Substitutions in a nanobody against an RNA polymerase alpha domain protein

The target is the DNA-directed RNA polymerase subunit alpha C-terminal domain-containing protein from Paenibacillus.

Target sequence: MGSTFTATGTPLKYQFPMDEVYYKQSIYILASGSRRNPRSIARVLNALHDNGLRTIGDVLRTSLDDLLKLRNFGSTGQQILLELLENFGPGSNL

Starting nanobody sequence: DVQLQASGGGSVQAGGSLRLSCVASQNVSNFIIMGWYRQVPGSQRERVALIILDEIHIAGSVEGRFTISRDNAKNSIYLQMNNLKPEDSAVYYCRAIIGGNYWGQGTQVTVSS

In silico complex, binder last:
Amino acid sequence: MGSTFTATGTPLKYQFPMDEVYYKQSIYILASGSRRNPRSIARVLNALHDNGLRTIGDVLRTSLDDLLKLRNFGSTGQQILLELLENFGPGSNL
Amino acid sequence: DVQLQASGGGSVQAGGSLRLSCVASQNVSNFIIMGWYRQVPGSQRERVALIILDEIHIAGSVEGRFTISRDNAKNSIYLQMNNLKPEDSAVYYCRAIIGGNYWGQGTQVTVSS
């Protein structure tokens, strides 16, 4: 009997598949994935880091709903993080 | 389970316009990411235009020429392509991320010089 998941409650790893070699790498390697103001990107990554989410694997094991529970991380942070994750994968293979 | 049906492709001269449509089998307001990708044979798919949550993101190569929109009442997303160039020729796919990844079957766009 499987459980019912909402998209926002589903761990990000199931929505953004990537090679497990990246799971131990720093979240800061995601910084090159957006045309946003670099300070806004840094603020988001620093907030994740300060909440103990320091590797890509740490982030991928969370859901959007989990991320709303973090200090200094809200809907704008979710927006930027999703953009960085989508842009990080090679081509359209997400 | 989500099904996506893309349409609206065709042949057009450089400088012309096309509008692509993608109809989803369920409510597009629930999608985390939806949008358009394209692929030329022998190359990997590339991002064209996305709606991430409620924000629109356009690839630099098409910025100012392509516009993405959605119509929640029709469970559809659209790609308006203006000032088309031969390098825009590709199969265009719509995609949705909602707990998983879902792809439409694609629609061919051919731009002749």
């Amino acid at each position: 009997m499987g459980s019912t998941f909402t998209a926002t409650g589903t761990p990000l790893k199931y929505q953004f598949p990537m090679d497990e070699v990246y799971y131990k790498q720093s979240i800061y390697i995601l910084a090159s994935g957006s045309r946003r103001n670099p300070r806004s990107i840094a603020r988001v990554l620093n907030a994740l880091h300060d909440n103990g989410l320091r590797t890509i694997g740490d982030v991928l094991r969370t859901s959007l709903d989990d991320l709303l529970k973090l200090r200094n991380f809200g809907s704008t942070g979710q927006q930027i993080l999703l953009e960085l994750l989508e842009n990080f994968g090679p081509g359209s293979n997400l | 389970d989500v099904q996506l049906q893309a349409s609206g492709g065709g042949s057009v001269q450089a400088g012309g316009s096309l509008r692509l449509s993608c109809v989803a089998s369920q409510n597009v307001s629930n999608f985390i990411i939806m949008g358009w990708y394209r692929q030329v044979p022998g190359s990997q798919r590339e991002r064209v235009a996305l709606i991430i949550l409620d924000e629109i993101h356009i690839a630099g190569s098409v910025e100012g020429r392509f516009t993405i929109s959605r119509d929640n009442a029709k469970n559809s997303i659209y790609l308006q392509m203006n000032n088309l160039k031969p390098e825009d020729s590709a199969v265009y796919y719509c995609r949705a991320i909602i707990g998983g990844n879902y792809w439409g079957q694609g629609t061919q766009v051919t731009v002749s010089s």

All structures and binding effects described here are computed predictions, not measurements.

The first step changes the binder's isoleucine 33 to threonine (numbering runs sequentially along each chain). As a result, predicted affinity is lost relative to the template, the best design so far. Ile33, in CDR1, rests against the target's Phe16 and Glu86, whereas the variant cannot be placed reliably. Threonine is shorter and polar, so it probably covers the phenylalanine less well. The starting design remains the template.

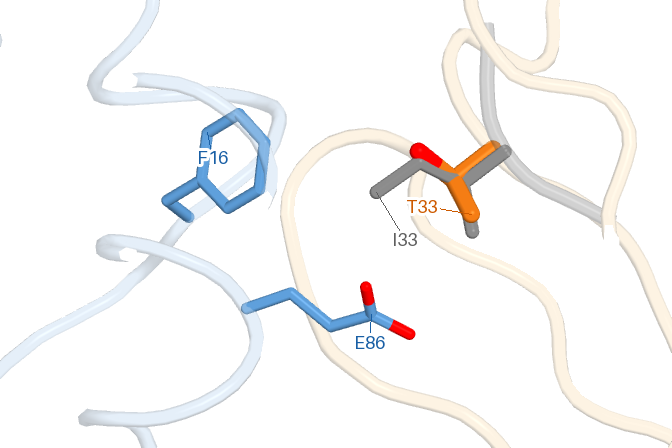
Isoleucine 33 to threonine near the target's Phe16 and Glu86, with the old side chain gray, the new one orange and target residues blue. These views use one predicted model apiece and draw its polar contacts as dashes; a bond that most other predictions lack is treated as absent in the text.

Changing glycine 99 to phenylalanine, in CDR3, appears in the model to improve binding greatly. The glycine only grazes the target's Ala7, Thr10, Tyr14 and Gln15, while the phenylalanine lies against Phe5, Thr6 and Ala7. A broad aromatic ring plausibly buries nonpolar surface that glycine, with no side chain, leaves uncovered. This variant becomes the template.

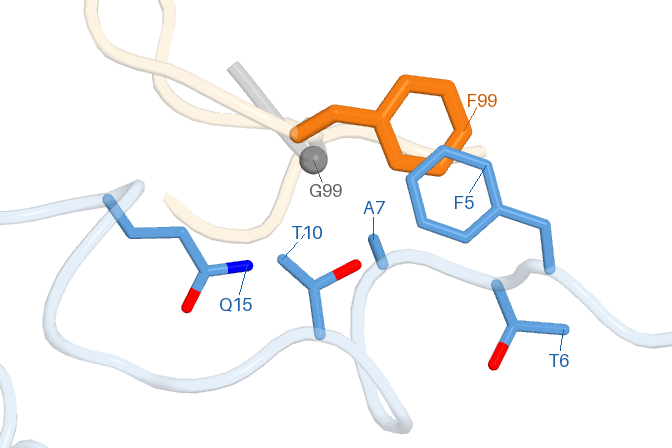
Glycine 99 to phenylalanine, with the target's Phe5, Thr6, Ala7, Thr10 and Gln15.

What the leucine 50 to phenylalanine variant does to predicted binding is reduce it sharply. Leu50, in CDR2, leans on the target's Glu86, and with phenylalanine there the model finds no dependable arrangement. The rigid ring may be too bulky beside a glutamate that the binder's Ile33 and Tyr37 also contact in the starting design. Leucine stays.

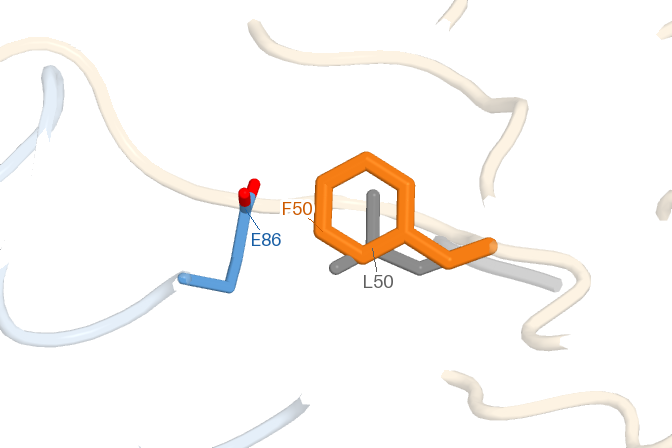
Leucine 50 to phenylalanine, beside the target's Glu86.

Judged against the template, isoleucine 52 to threonine confers greatly diminished binding in the prediction. Ile52, also in CDR2, hydrogen bonds through its backbone to the target's Gln79 and sits against Gln79, Leu82 and Glu83. The variant's position on the target is uncertain. Threonine could make the same backbone bond, so the likelier cause is a smaller, more polar side chain fitting this helix poorly. The substitution is dropped.

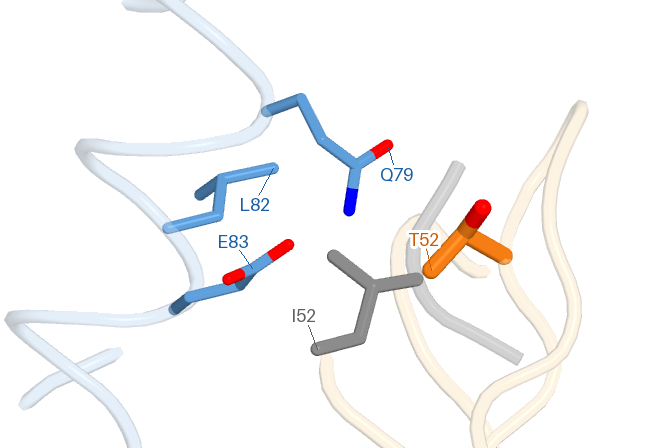
Isoleucine 52 to threonine, with the variant laid onto the earlier design's pose beside the target's Gln79, Leu82 and Glu83.

The computed effect of asparagine 101 to serine on binding is positive. In CDR3, the asparagine lightly brushes the target's Tyr14, Gln15 and Pro17, and the serine brushes only Tyr14 and Gln15. These faint contacts do not explain the gain, though a smaller polar residue may be easier for the loop to accommodate. Ser101 joins Phe99 in the template.

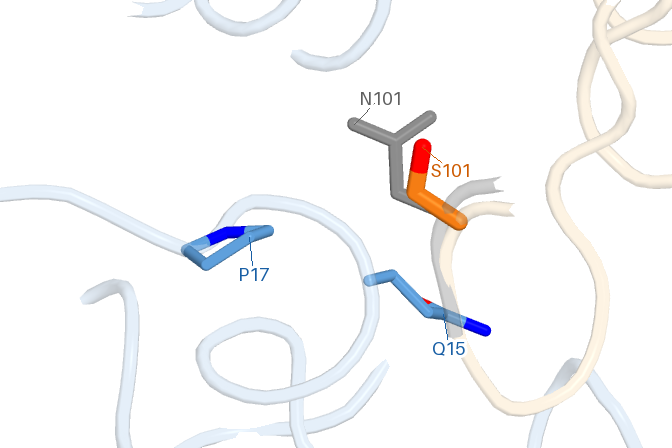
Asparagine 101 to serine, near the target's Gln15 and Pro17.

Following the substitution of glutamate 55 to aspartate, the binder is predicted to bind much more weakly. Glu55, in CDR2, forms a salt bridge with the target's Arg36 and both hydrogen bonds to and rests against Gln79, despite the like charge of Glu83 nearby. Aspartate hardly reaches Arg36 or Gln79. The binder's Ile52 also loses its hold on Gln79, and its Arg45 leaves the target's Leu94. Aspartate keeps the charge but is one carbon shorter, which suggests that reach matters here. Glutamate is retained.

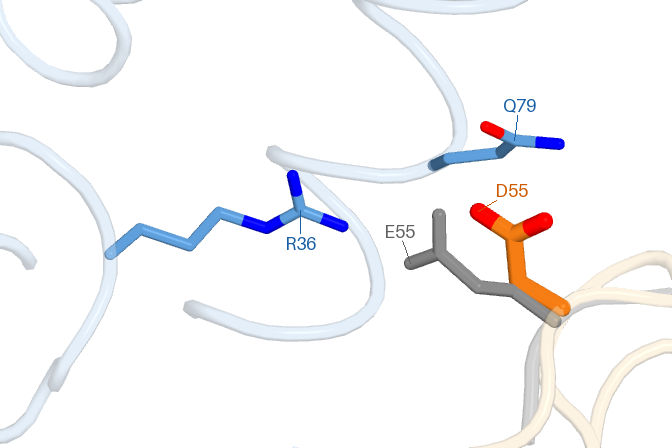
Glutamate 55 to aspartate, with the target's Arg36 and Gln79.

The next step takes glycine 100 to serine, and as a result much predicted affinity is lost. Either residue at this CDR3 position only skims the target's Tyr14 and Gln15, although elsewhere the binder's Ile52 stops nestling against Gln79. The local contacts do not account for so large a drop. Glycine allows backbone angles that other residues resist, and the loop may need that freedom. The template is unchanged.

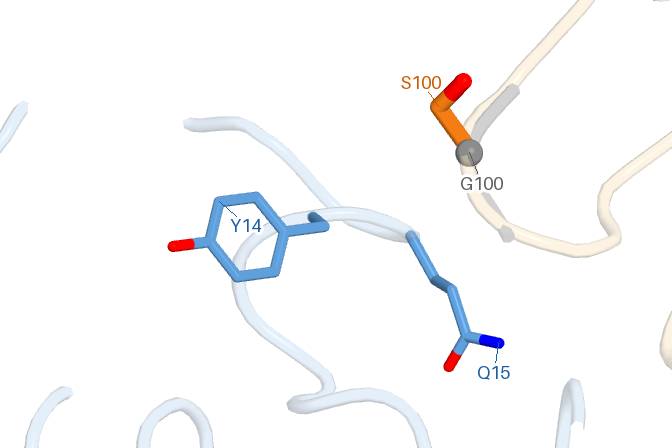
Glycine 100 to serine, near the target's Tyr14 and Gln15.

Isoleucine 33 to valine appears to impair modelled binding severely. Where isoleucine meets the target's Phe16 and Glu86, valine yields no trustworthy complex. Valine is nonpolar, so the polarity of threonine cannot be the whole story at this position. Both replacements are shorter than isoleucine, and its extra length is probably what fills the space. Ile33 stays.

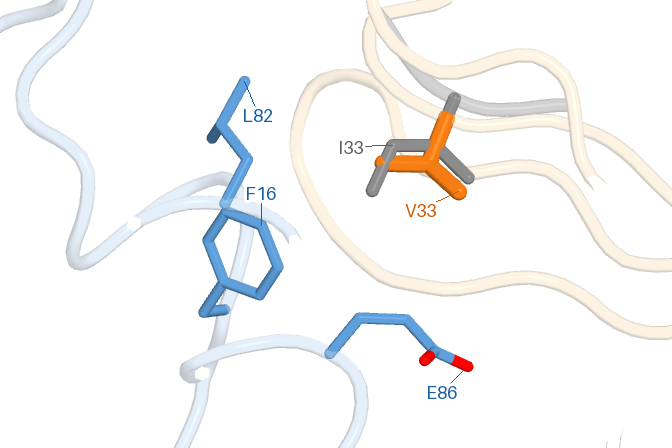
Isoleucine 33 to valine, with the target's Phe16, Leu82 and Glu86.

What phenylalanine 99 to isoleucine does to expected binding is reduce it greatly. The ring lies along the target's Phe5, Thr6 and Ala7, while the isoleucine variant has no well-defined placement. Hydrophobicity alone seems insufficient: isoleucine lacks the flat face and reach of the ring, and its branching next to the backbone may constrain the loop. Phe99 is kept.

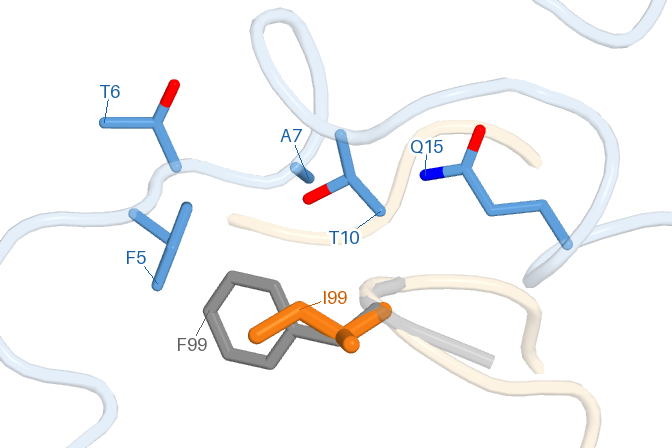
Phenylalanine 99 to isoleucine, with the target's Phe5, Thr6, Ala7, Thr10 and Gln15.

Judged against the template, leucine 53 to isoleucine confers diminished predicted binding. Leu53, in CDR2, touches the target's Gln78 and Leu82, but isoleucine keeps only Leu82, and the binder's Arg45 loses contact with the target's Leu94. The two side chains are isomers, so shape is the likely issue, with leucine carrying its bulk farther from the backbone. The substitution is set aside.

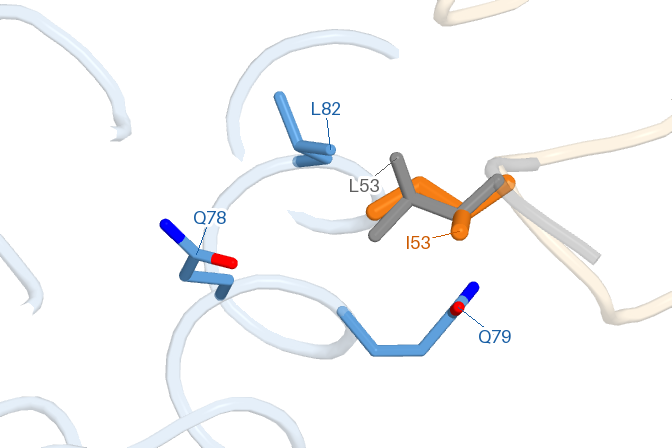
Leucine 53 to isoleucine, beside the target's Gln78, Gln79 and Leu82.

The modelled effect of glycine 100 to leucine on binding is strongly negative. The glycine sits at the fringe of the target's Tyr14 and Gln15, and the leucine variant cannot be positioned with confidence. A small polar side chain and a larger nonpolar one have now both fared badly, which supports the idea that the loop needs glycine's flexibility or lack of bulk. Glycine remains.

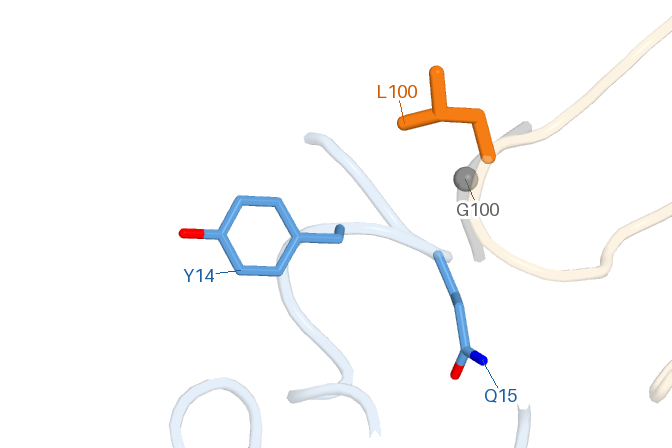
Glycine 100 to leucine, near the target's Tyr14 and Gln15.

Following leucine 53 to phenylalanine, the binder is expected to hold the target far more weakly. Leucine's fit against the target's Gln78 and Leu82 gives way to an uncertain complex. Taken with the isoleucine result, this suggests a site that suits leucine's particular shape and has little room for a ring. The template keeps Leu53.

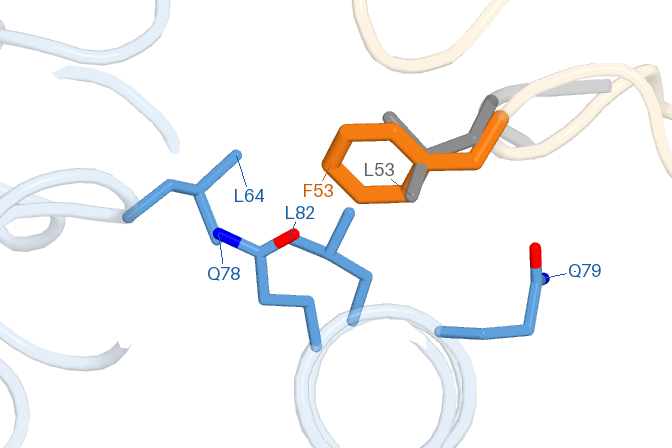
Leucine 53 to phenylalanine, with the variant laid onto the earlier design's pose beside the target's Leu64, Gln78, Gln79 and Leu82.

As a result of changing isoleucine 97 to alanine, in CDR3, predicted affinity is gained. Isoleucine touches the target's Gln15 and Phe16 and alanine only Gln15, but new contacts form around it. The binder's Arg95 hydrogen bonds to the backbone of Gln15 and settles against the target's Pro90, and the binder's Ser101 makes a backbone-to-backbone hydrogen bond with Tyr14. Meanwhile, framework residue Arg47 gives up its salt bridge and other contacts with the target's Glu86. Removing bulk may let CDR3 lie closer to the target, outweighing that loss. Ala97 enters the template.

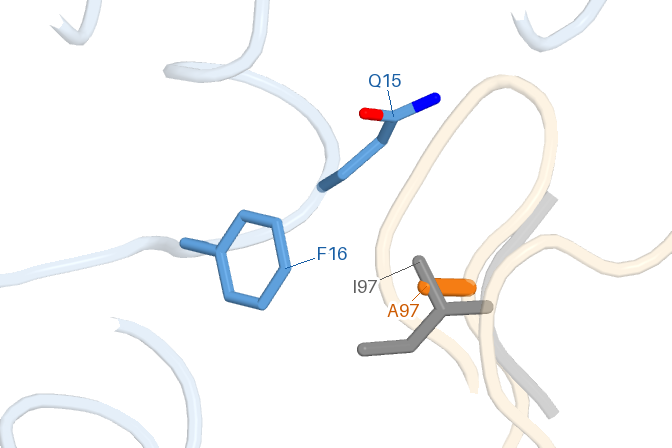
Isoleucine 97 to alanine, with the target's Gln15 and Phe16.

Isoleucine 98 to methionine appears to have essentially no effect on computed binding. Both residues hydrogen bond to the target's Gln15 through their own backbone, and the binder's Ile52 loses its close fit against Gln79 at no evident cost. A contact made by the main chain would explain why this CDR3 position tolerates the exchange. With nothing gained, Ile98 stays.

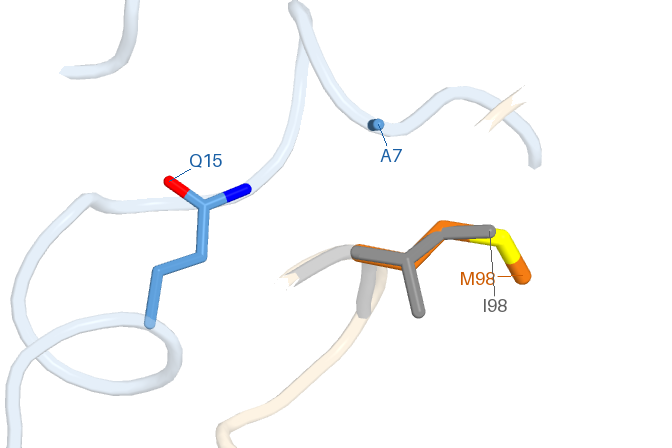
Isoleucine 98 to methionine, near the target's Ala7 and Gln15.

What isoleucine 32 to valine does to predicted binding is essentially nothing. In CDR1, isoleucine contacts the target's Ala7, Gln15 and Leu64, and valine keeps Ala7 and Leu64 while trading Gln15 for Leu82. The binder's Arg95 also slips off the target's Pro90. Unlike its neighbor at 33, this position seems able to cover its nonpolar patch with the shorter side chain. The template stands.

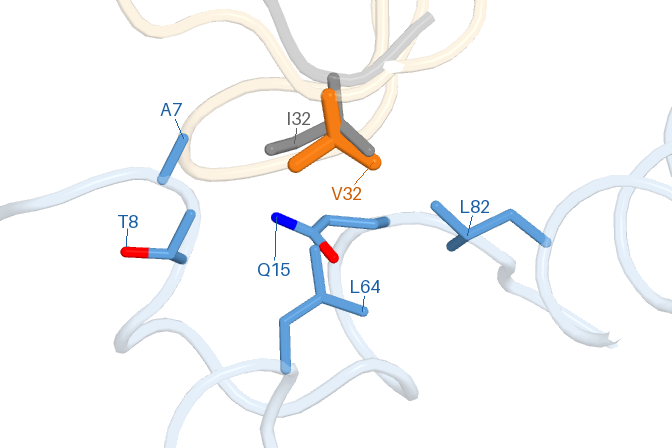
Isoleucine 32 to valine, with the target's Ala7, Thr8, Gln15, Leu64 and Leu82.

Judged against the template, isoleucine 52 to leucine confers weaker binding in the model. Leucine still meets the target's Leu82 and Glu83 but loses both the backbone hydrogen bond to Gln79 and the snug contact with it. The binder's His57 loses its hydrogen bond to Gln79 too. Threonine has isoleucine's branching without its nonpolar bulk, and leucine has the bulk with different branching, so the site probably needs both. Ile52 is retained.

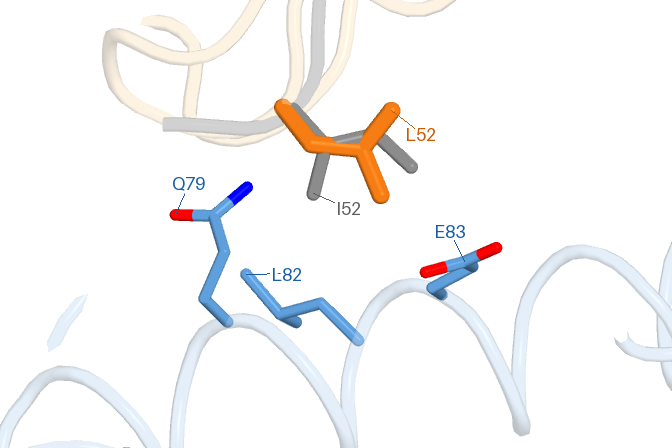
Isoleucine 52 to leucine, beside the target's Gln79, Leu82 and Glu83.

The predicted effect of returning serine 101 to asparagine is negative. Both residues now make the backbone-to-backbone hydrogen bond with the target's Tyr14 and rest against Gln15 and Pro17, so the contacts leave the difference unexplained. The result does agree with the earlier step, showing a preference for serine with either isoleucine or alanine at 97. Serine stays.

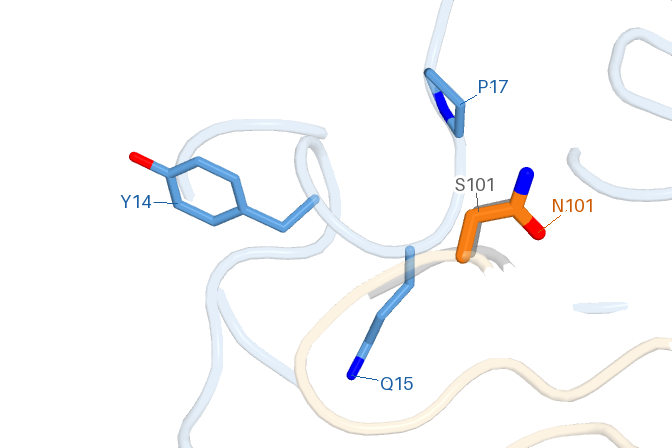
Serine 101 to asparagine, with the target's Tyr14, Gln15 and Pro17.

The best design overall carries three CDR3 substitutions: glycine 99 to phenylalanine, asparagine 101 to serine and isoleucine 97 to alanine. It is predicted to bind far better than the starting design, and its interface is modelled with confidence.

Final sequence: DVQLQASGGGSVQAGGSLRLSCVASQNVSNFIIMGWYRQVPGSQRERVALIILDEIHIAGSVEGRFTISRDNAKNSIYLQMNNLKPEDSAVYYCRAAIFGSYWGQGTQVTVSS

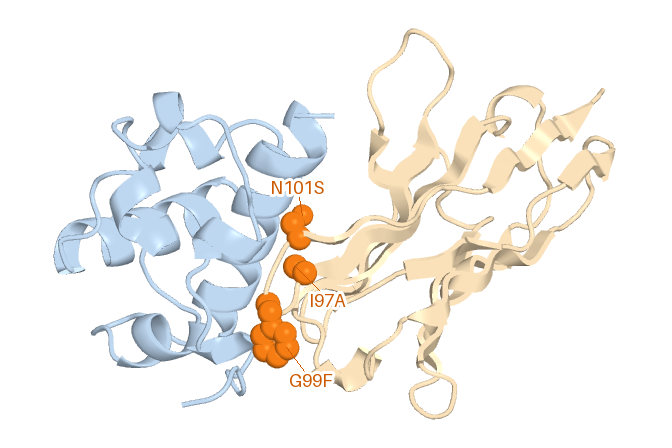
The whole final complex, with the target pale blue, the binder pale orange and the side chains that differ from the start as orange spheres.

Against this target, the predictions favor a CDR3 with an aromatic ring at 99 to cover the target's Phe5, Thr6 and Ala7, flanked by small residues: alanine at 97, glycine at 100 and serine at 101. That arrangement accompanies hydrogen bonds from the binder's Arg95, Ile98 and Ser101 to the target's Tyr14 and Gln15.

Along the target helix from Gln78 to Glu86, they favor closely fitted aliphatic side chains, namely the binder's Ile33, Leu50, Ile52 and Leu53, with a glutamate at 55 long enough to reach the target's Arg36. The target's Glu86 also takes a hydrogen bond from the binder's Tyr37 and a salt bridge from its Arg95, though neither position was varied. Binder positions 32 and 98 tolerate the conservative changes tried. The predictions argue against shortening 33 or 55, changing the size or branching at 52, placing phenylalanine at 50 or 53, using isoleucine at 53 or 99, and adding a side chain at 100.